# Side-chain swaps in a nanobody against phage P2 GpU

An aspartate on a short loop, with valines on the strands to either side, was the most distinctive residue of this site: a negative charge beside a greasy patch. The target was phage P2 GpU from Bilophila, possibly just one domain of it. Every structure and outcome here was predicted, and no binding measurements were involved.

Target: MRVGTLGNVVFEVSDTRVFTPSQVTRERKARIEEHQVQGALPCVEFIAPELGTFSISMTLSAALGVNPMREADSLGAMCKRGEVNRLILGGLNWGKVIIESVTQDWRNSGPGGVHTIGLTLALKEYH

Starting nanobody: DVQLVESGGGLVQPGGSLRLSCAASESISDIEVMAWYRQGPGEQRELVAVIMSSGRTPYADSVKGRFTISRDNAKNMVYLLMSNLRPEDTAVYYCNRLFGNPWGQGTQVTVSS

Predicted structure:
């Protein structure tokens, strides 16, 4: 079953392939200024909303039917090209995002190569 | 919201076994995918095992052949039978549906001699 997308990248859970986030965090931000008041507590001013971010962690594993290097390289190329894509997770459309970074933690679980990669995507809302 | 309570963790020697339980506050019979996750010290949460409504049970490479996930929809329970435990299995274990909120408190598993 499809559980989401980032552009053309499909997240899914099936009998042969488990390619899905294990942790998703979203940060919603506002720019706020503190103004010092002589002899009193500071005043607080709401200035503007800021672009939100997502952090998406996943394990890419051959045992889960995923080619770790191929998928990590694909996401890395999207990041380096500055691709803007629509993020869909859990049946919800989160709008357009850009990949700020792709972090890979290589785990050598077999002879001659990387069998498992812990991967983190840092995404930012794109307006 | 489905509340989740994990239990059954503890301190165990290498090669030992534990059975983790996950009690859901609502029916899970309509939830297509339930999973166990774990988070080691200073690490991000990782997927360990999946159970699909079809009865299929994919496992992460690190636990395949040692762990068994199961579910009892009548009791609203998900289980993880862990055998031949290793020190690297030390983590807080959580259950949830895909993209579920909230998360339970988890149950600590410590494998140490």
């Amino acid at each position: 079953m499809r559980v989401g997308t980032l552009g053309n990248v499909v997240f899914e859970v099936s009998d042969t392939r488990v390619f899905t986030p294990s942790q998703v965090t979203r940060e919603r931000k506002a720019r706020i200024e503190e103004h010092q008041v002589q002899g009193a507590l500071p005043c607080v001013e709401f200035i503007a909303p800021e672009l939100g971010t997502f952090s998406i962690s996943m394990t890419l594993s051959a045992a889960l039917g995923v080619n770790p290097m191929r998928e990590a390289d694909s996401l890395g190329a999207m990041c380096k090209r500055g691709e803007v894509n629509r993020l869909i997770l859990g049946g919800l459309n989160w709008g357009k995002v850009i990949i700020e970074s792709v972090t890979q933690d290589w785990r050598n679980s077999g002879p001659g190569g990387v069998h498992t990669i812990g991967l983190t995507l840092a995404l930012k809302e794109y307006h | 919201d489905v509340q989740l309570v994990e239990s059954g963790g503890g301190l165990v020697q290498p090669g030992g076994s534990l059975r983790l339980s996950c009690a859901a506050s609502e029916s899970i019979s309509d939830i297509e995918v339930m999973a166990w996750y774990r988070q080691g010290p200073g690490e991000q949460r990782e997927l360990v095992a999946v159970i699909m409504s079809s009865g299929r049970t994919p496992y992460a490479d690190s636990v395949k052949g040692r762990f068994t996930i199961s579910r009892d929809n009548a009791k609203n329970m998900v289980y993880l039978l862990m055998s031949n435990l290793r020190p690297e299995d030390t983590a807080v274990y959580y259950c949830n549906r895909l993209f579920g909120n909230p998360w339970g408190q988890g149950t600590q598993v410590t494998v140490s001699s």

Numbering runs sequentially along each chain, with no antibody scheme applied. Every swap was in the binder, and each variant was compared with the template, the best design up to that point.

Initially, the binder's CDRs covered the greasy patch and the aspartate, target Asp15. Its framework contributed hydrogen bonds from Gln44 and Arg45, plus a salt bridge from Glu46 to target Arg107.

## E32D+R56N

The binder with E32D+R56N was predicted to underperform the template. Glu32 in CDR1 had rested against target Met1, and Arg56 in CDR2 had formed a salt bridge with target Asp15. The variant could not be placed reliably. Both swaps shortened a side chain and one removed a positive charge, so either could have been responsible.

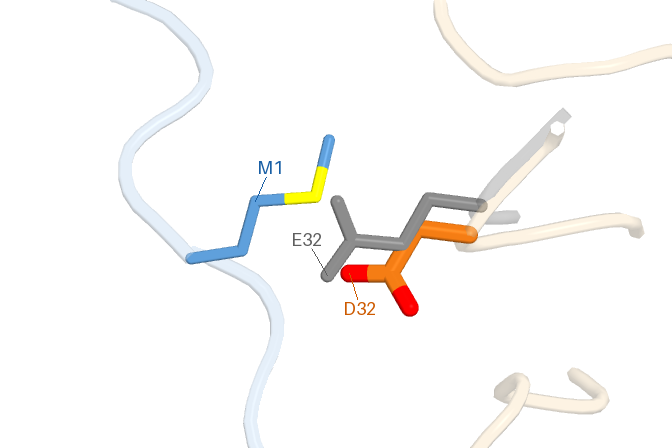
E32D beside target Met1, with the old side chain gray, the new one orange and target residues blue. These views use one predicted model apiece and draw its polar contacts as dashes; a bond that most other predictions lack is treated as absent in the text.

## R56Y+F99Y

In the R56Y+F99Y variant, the modelled hold on the target was weaker. Phe99 in CDR3 had nestled among target Val3, Pro21, Leu89 and Gly90. Tyrosine brought a hydroxyl to that nonpolar spot, while the other swap gave up the salt bridge. With no dependable pose, the two effects could not be separated.

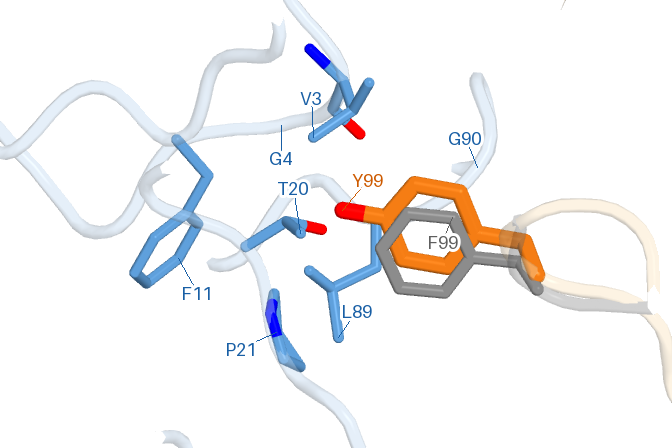
F99Y overlaid on the earlier pose, near target Val3, Pro21, Leu89 and Gly90.

## E32Q

E32Q was about neutral for predicted binding. Gln32 lay against target Met1 just as the glutamate had, suggesting that this contact did not need the charge. The template kept Glu32.

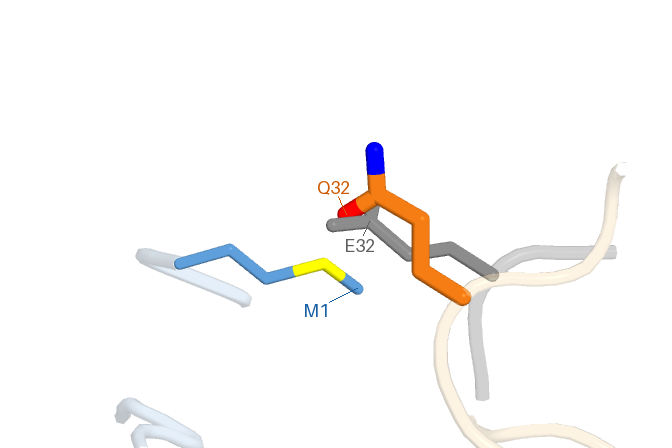
E32Q next to target Met1.

## F99V

From what the model said, F99V likely diminished binding. The contacts with target Val3, Pro21, Leu89 and Gly90 gave way to an uncertain placement. As a lone swap, this was informative: valine is hydrophobic too, so the patch probably needed the reach and broad face of the ring.

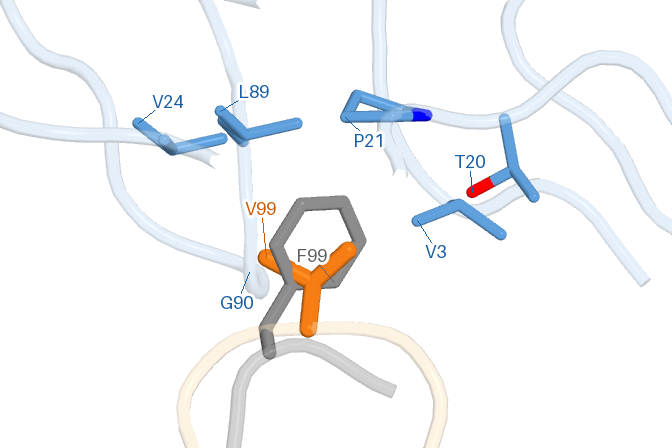
F99V among target Val3, Pro21, Leu89 and Gly90.

## R56K+F99R

The R56K+F99R binder fell short of the template in the prediction, and no convincing complex emerged. Lysine kept the positive charge facing target Asp15, but arginine put a charge where Phe99 had met nonpolar surface. That made F99R the likelier culprit, though it was not tested alone.

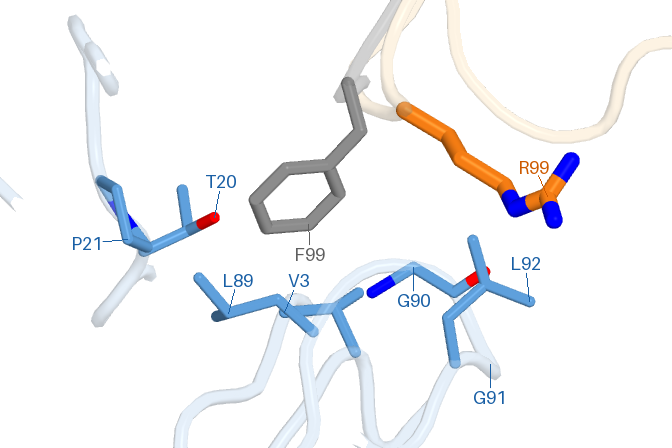
F99R superimposed on the earlier pose, near target Val3, Leu89 and Gly90.

## V50I+R56E

With V50I+R56E, the computed grip was weaker. Val50 in CDR2 had only grazed target Val13 and Val18, and isoleucine added a little bulk there. Glu56 replaced the salt bridge partner of target Asp15 with a like charge. Repulsion was a plausible cause, but there was no trustworthy pose to confirm it.

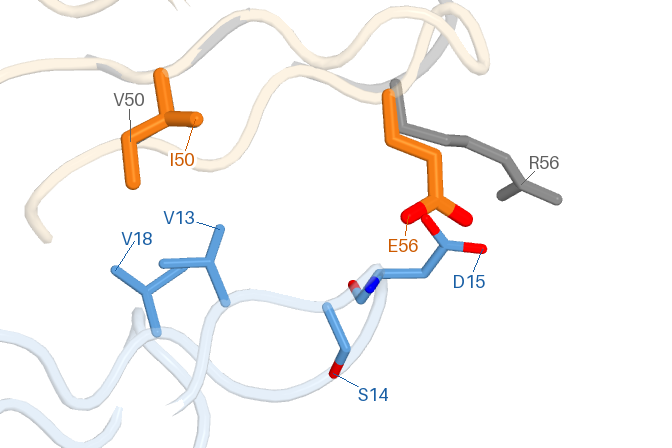
V50I+R56E laid over the earlier pose, with target Val13, Asp15 and Val18.

## M52Q

M52Q was unfavorable for predicted binding. Met52 in CDR2 had lain across target Val13 and Ser14, whereas the variant found no clear seat. Glutamine is similar in length, so the trouble was probably its polar amide, which is costly to bury against a valine.

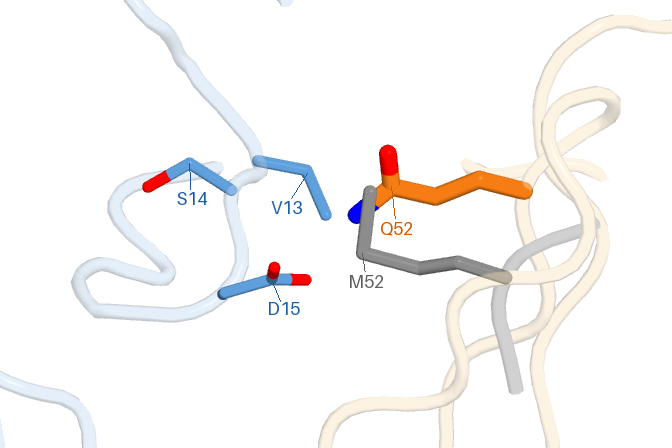
M52Q beside target Val13, Ser14 and Asp15.

## V50H+M52Q

According to the model, V50H+M52Q likely reduced binding. Both swaps put polar groups where hydrophobic ones had faced target Val13, with Val50 also brushing target Val18, and the pose became uncertain. Since M52Q had already hurt alone, this showed only that His50 did not rescue it.

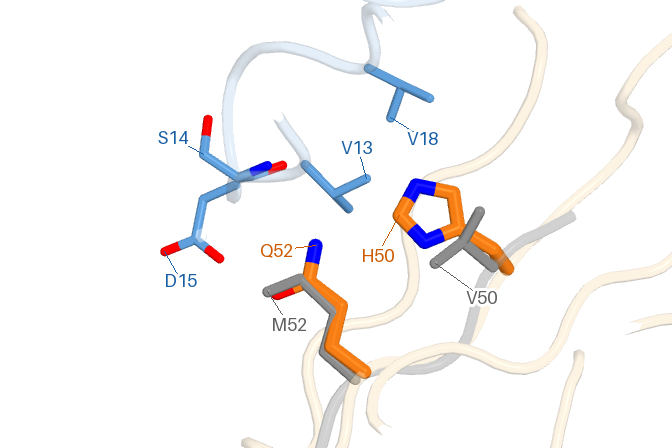
V50H+M52Q near target Val13, Ser14 and Val18.

## V33W

The V33W binder was expected to bind less well than the template. Val33 in CDR1 had fitted against target Met1 and Val13, but no reliable arrangement was found with tryptophan. The large indole presumably did not fit the space.

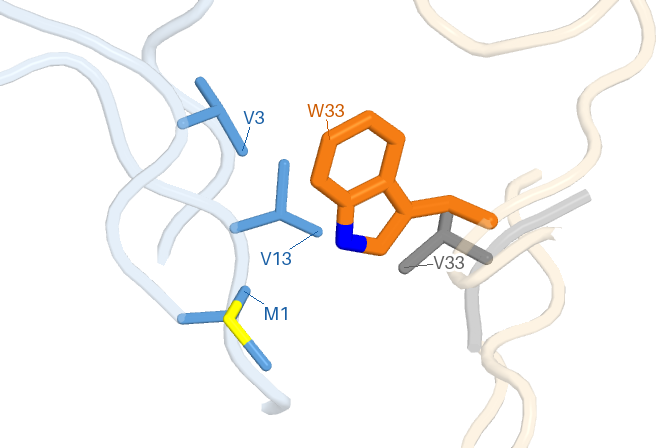
V33W with target Met1, Val3 and Val13.

## M52L+L98P

In the M52L+L98P variant, the predicted hold was stronger. Leu52 kept target Ser14 but lost Val13, while Pro98 in CDR3 touched target Val13 as the leucine had. Elsewhere, binder Leu47 reached target Leu64, binder Ser54 gained a hydrogen bond to target Asp15, and binder Glu32 left target Met1.

Proline may have stiffened CDR3, and leucine kept position 52 hydrophobic, but neither swap could be credited individually. Both went into the template.

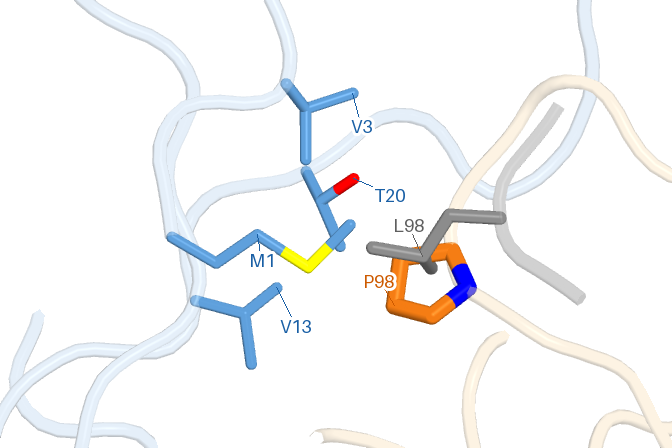
L98P near target Met1, Val3, Val13 and Thr20.

## R56K

R56K was strongly favorable for predicted binding. In this template, Arg56 made only marginal contact with target Asp15, and Lys56 settled against it, although without a salt bridge. Binder Glu32 regained target Met1 and binder Asp61 hydrogen-bonded to target Ser61, while Pro98 lost target Val13.

The slimmer lysine perhaps fitted the loop better while keeping a positive charge near the acid. The result also supported blaming F99R for the earlier R56K+F99R loss, though the background had changed. Lys56 was carried forward.

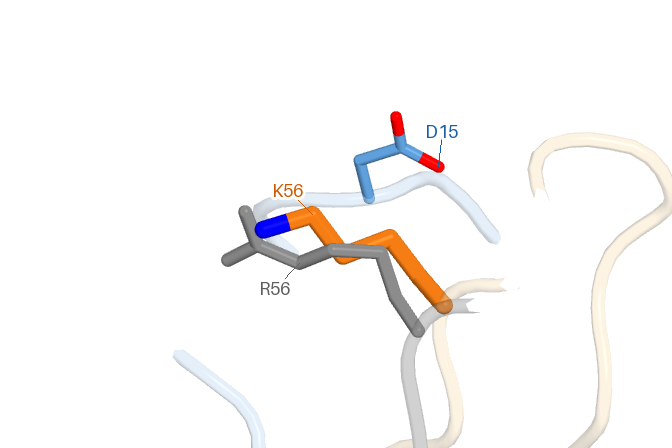
R56K facing target Asp15.

## P58H

Going by the model, P58H likely enhanced binding. Pro58 in CDR2 had simply leaned on target Val18. His58 kept that contact, added target Thr16, and hydrogen-bonded to the backbone of target Ser14 and Asp15. Meanwhile, binder Asp61 traded its bonds to target Ser61 and Thr116 for one to Asn108.

An imidazole can satisfy exposed backbone groups as proline's side chain cannot, which probably explained the gain. His58 joined the template.

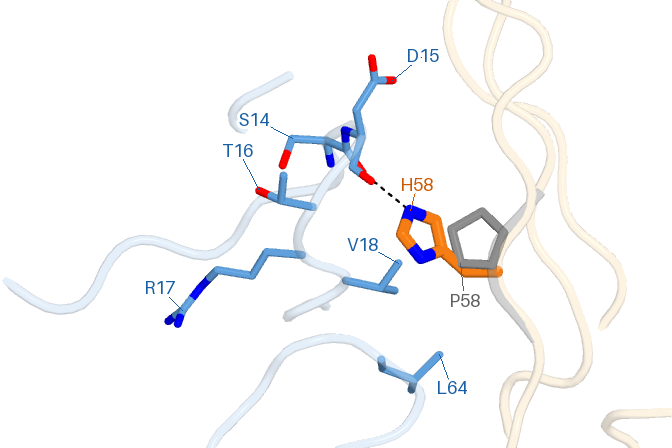
P58H alongside target Ser14, Asp15, Thr16 and Val18.

## P98A+F99Y

The binder with P98A+F99Y was predicted to fall far below the template. Pro98 had been touching target Val3, and Phe99 had covered target Val3, Pro21, Val24, Leu89 and Gly90. No credible pose remained. Tyr99 had now appeared in two losing pairs, casting suspicion on its hydroxyl, but losing proline's rigidity could also have mattered.

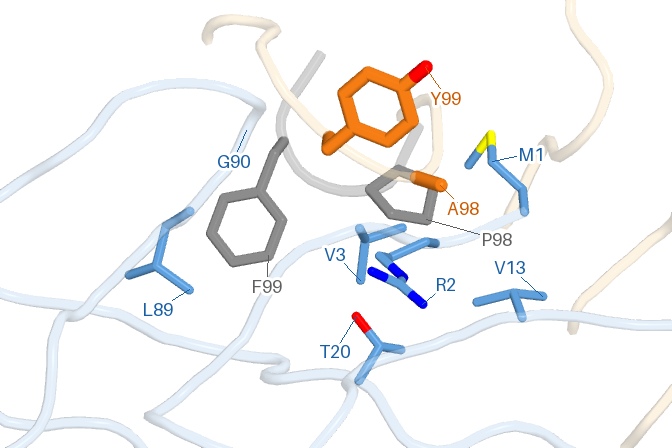
P98A+F99Y overlaid on the earlier pose, near target Val3, Leu89 and Gly90.

## V33A+K56F

In the V33A+K56F variant, the modelled hold was much weaker, and the placement was unreliable. Alanine trimmed the side chain that had touched target Met1 and Val13. Phenylalanine replaced the lysine against target Asp15 with an uncharged ring, a poor partner for a carboxylate. This pair alone could not apportion the loss.

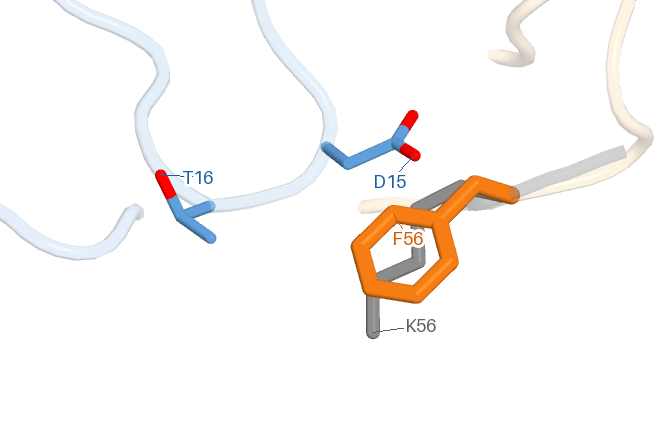
K56F superimposed on the earlier pose, beside target Asp15 and Thr16.

## E32W+H58R

E32W+H58R was highly unfavorable for predicted binding, leaving no well-defined complex. Tryptophan added bulk where Glu32 had met target Met1. Arginine replaced the compact ring that had bonded to the backbone of target Ser14 and Asp15. Crowding at either spot was plausible but unproven.

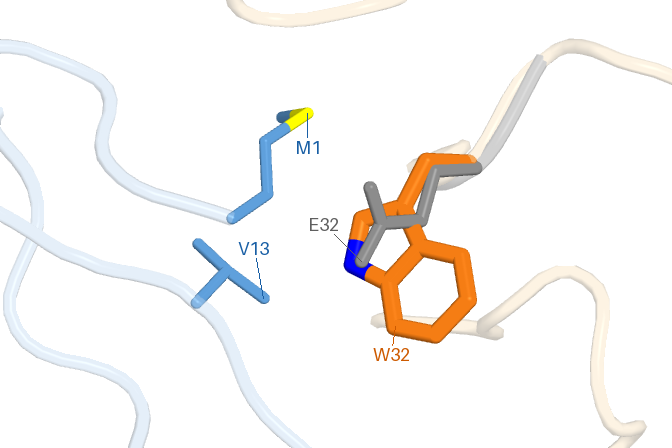
E32W laid over the earlier pose, near target Met1 and Val13.

## V33A+L52M

The model indicated that V33A+L52M likely improved binding. Ala33 only skimmed target Met1 and Val13, while the restored Met52 touched target Val13 and Ser14, as Leu52 had in this template. Binder Glu32 gained a hydrogen bond to the backbone of target Met1, and binder Asp61 switched from target Asn108 back to Ser61 and Thr116. Pro98 lost target Val3, and Phe99 lost target Pro21.

The contacts at the swapped positions did not explain the gain, though the smaller Ala33 may have let its neighbor Glu32 settle. Its tolerance here pointed to K56F as the earlier problem. Both swaps were kept.

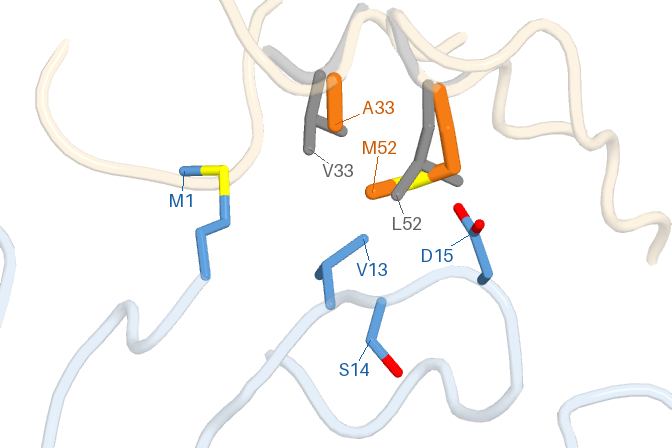
V33A+L52M with target Met1, Val13, Ser14 and Asp15.

## The resulting design

The V33A+L52M variant was the best overall, with a confidently modelled interface and far better predicted binding than the start. Its net changes were V33A+R56K+P58H+L98P.

Final nanobody: DVQLVESGGGLVQPGGSLRLSCAASESISDIEAMAWYRQGPGEQRELVAVIMSSGKTHYADSVKGRFTISRDNAKNMVYLLMSNLRPEDTAVYYCNRPFGNPWGQGTQVTVSS

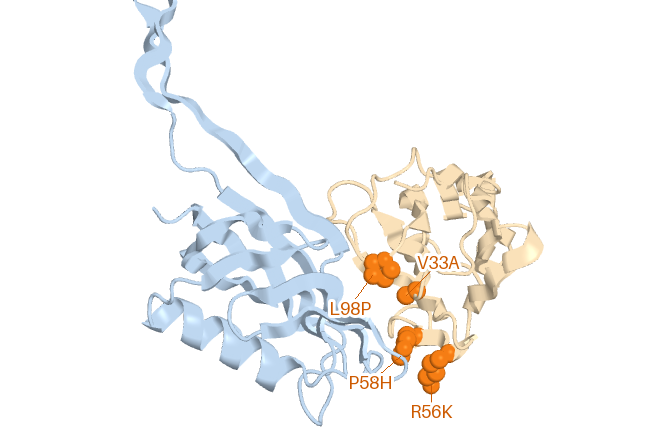
The whole final complex, with the target pale blue, the binder pale orange and side chains differing from the start as orange spheres.

## What this target wanted

Around target Asp15, the predictions favored binder Lys56 against the acid, Ser54 hydrogen-bonding to it, and His58 bonding to the loop backbone. Neutral or acidic replacements at 56 appeared only in losing variants, though always paired with another swap.

On the nonpolar surface, they favored Phe99 against target Val24, Leu89 and Gly90, with Pro98 and a hydrophobic residue at 52 near target Val13. Beside target Met1, they favored a small side chain at 33 and glutamate at 32, where glutamine did about as well in the starting design. Framework Gln44, Arg45 and Glu46 made polar contacts in both the first and final designs, but were never varied.

The clearest things to avoid were valine at 99, glutamine at 52 and tryptophan at 33, each of which lowered predicted binding alone. Tyrosine or arginine at 99, tryptophan at 32 and arginine at 58 were suspect on the weaker evidence of paired swaps.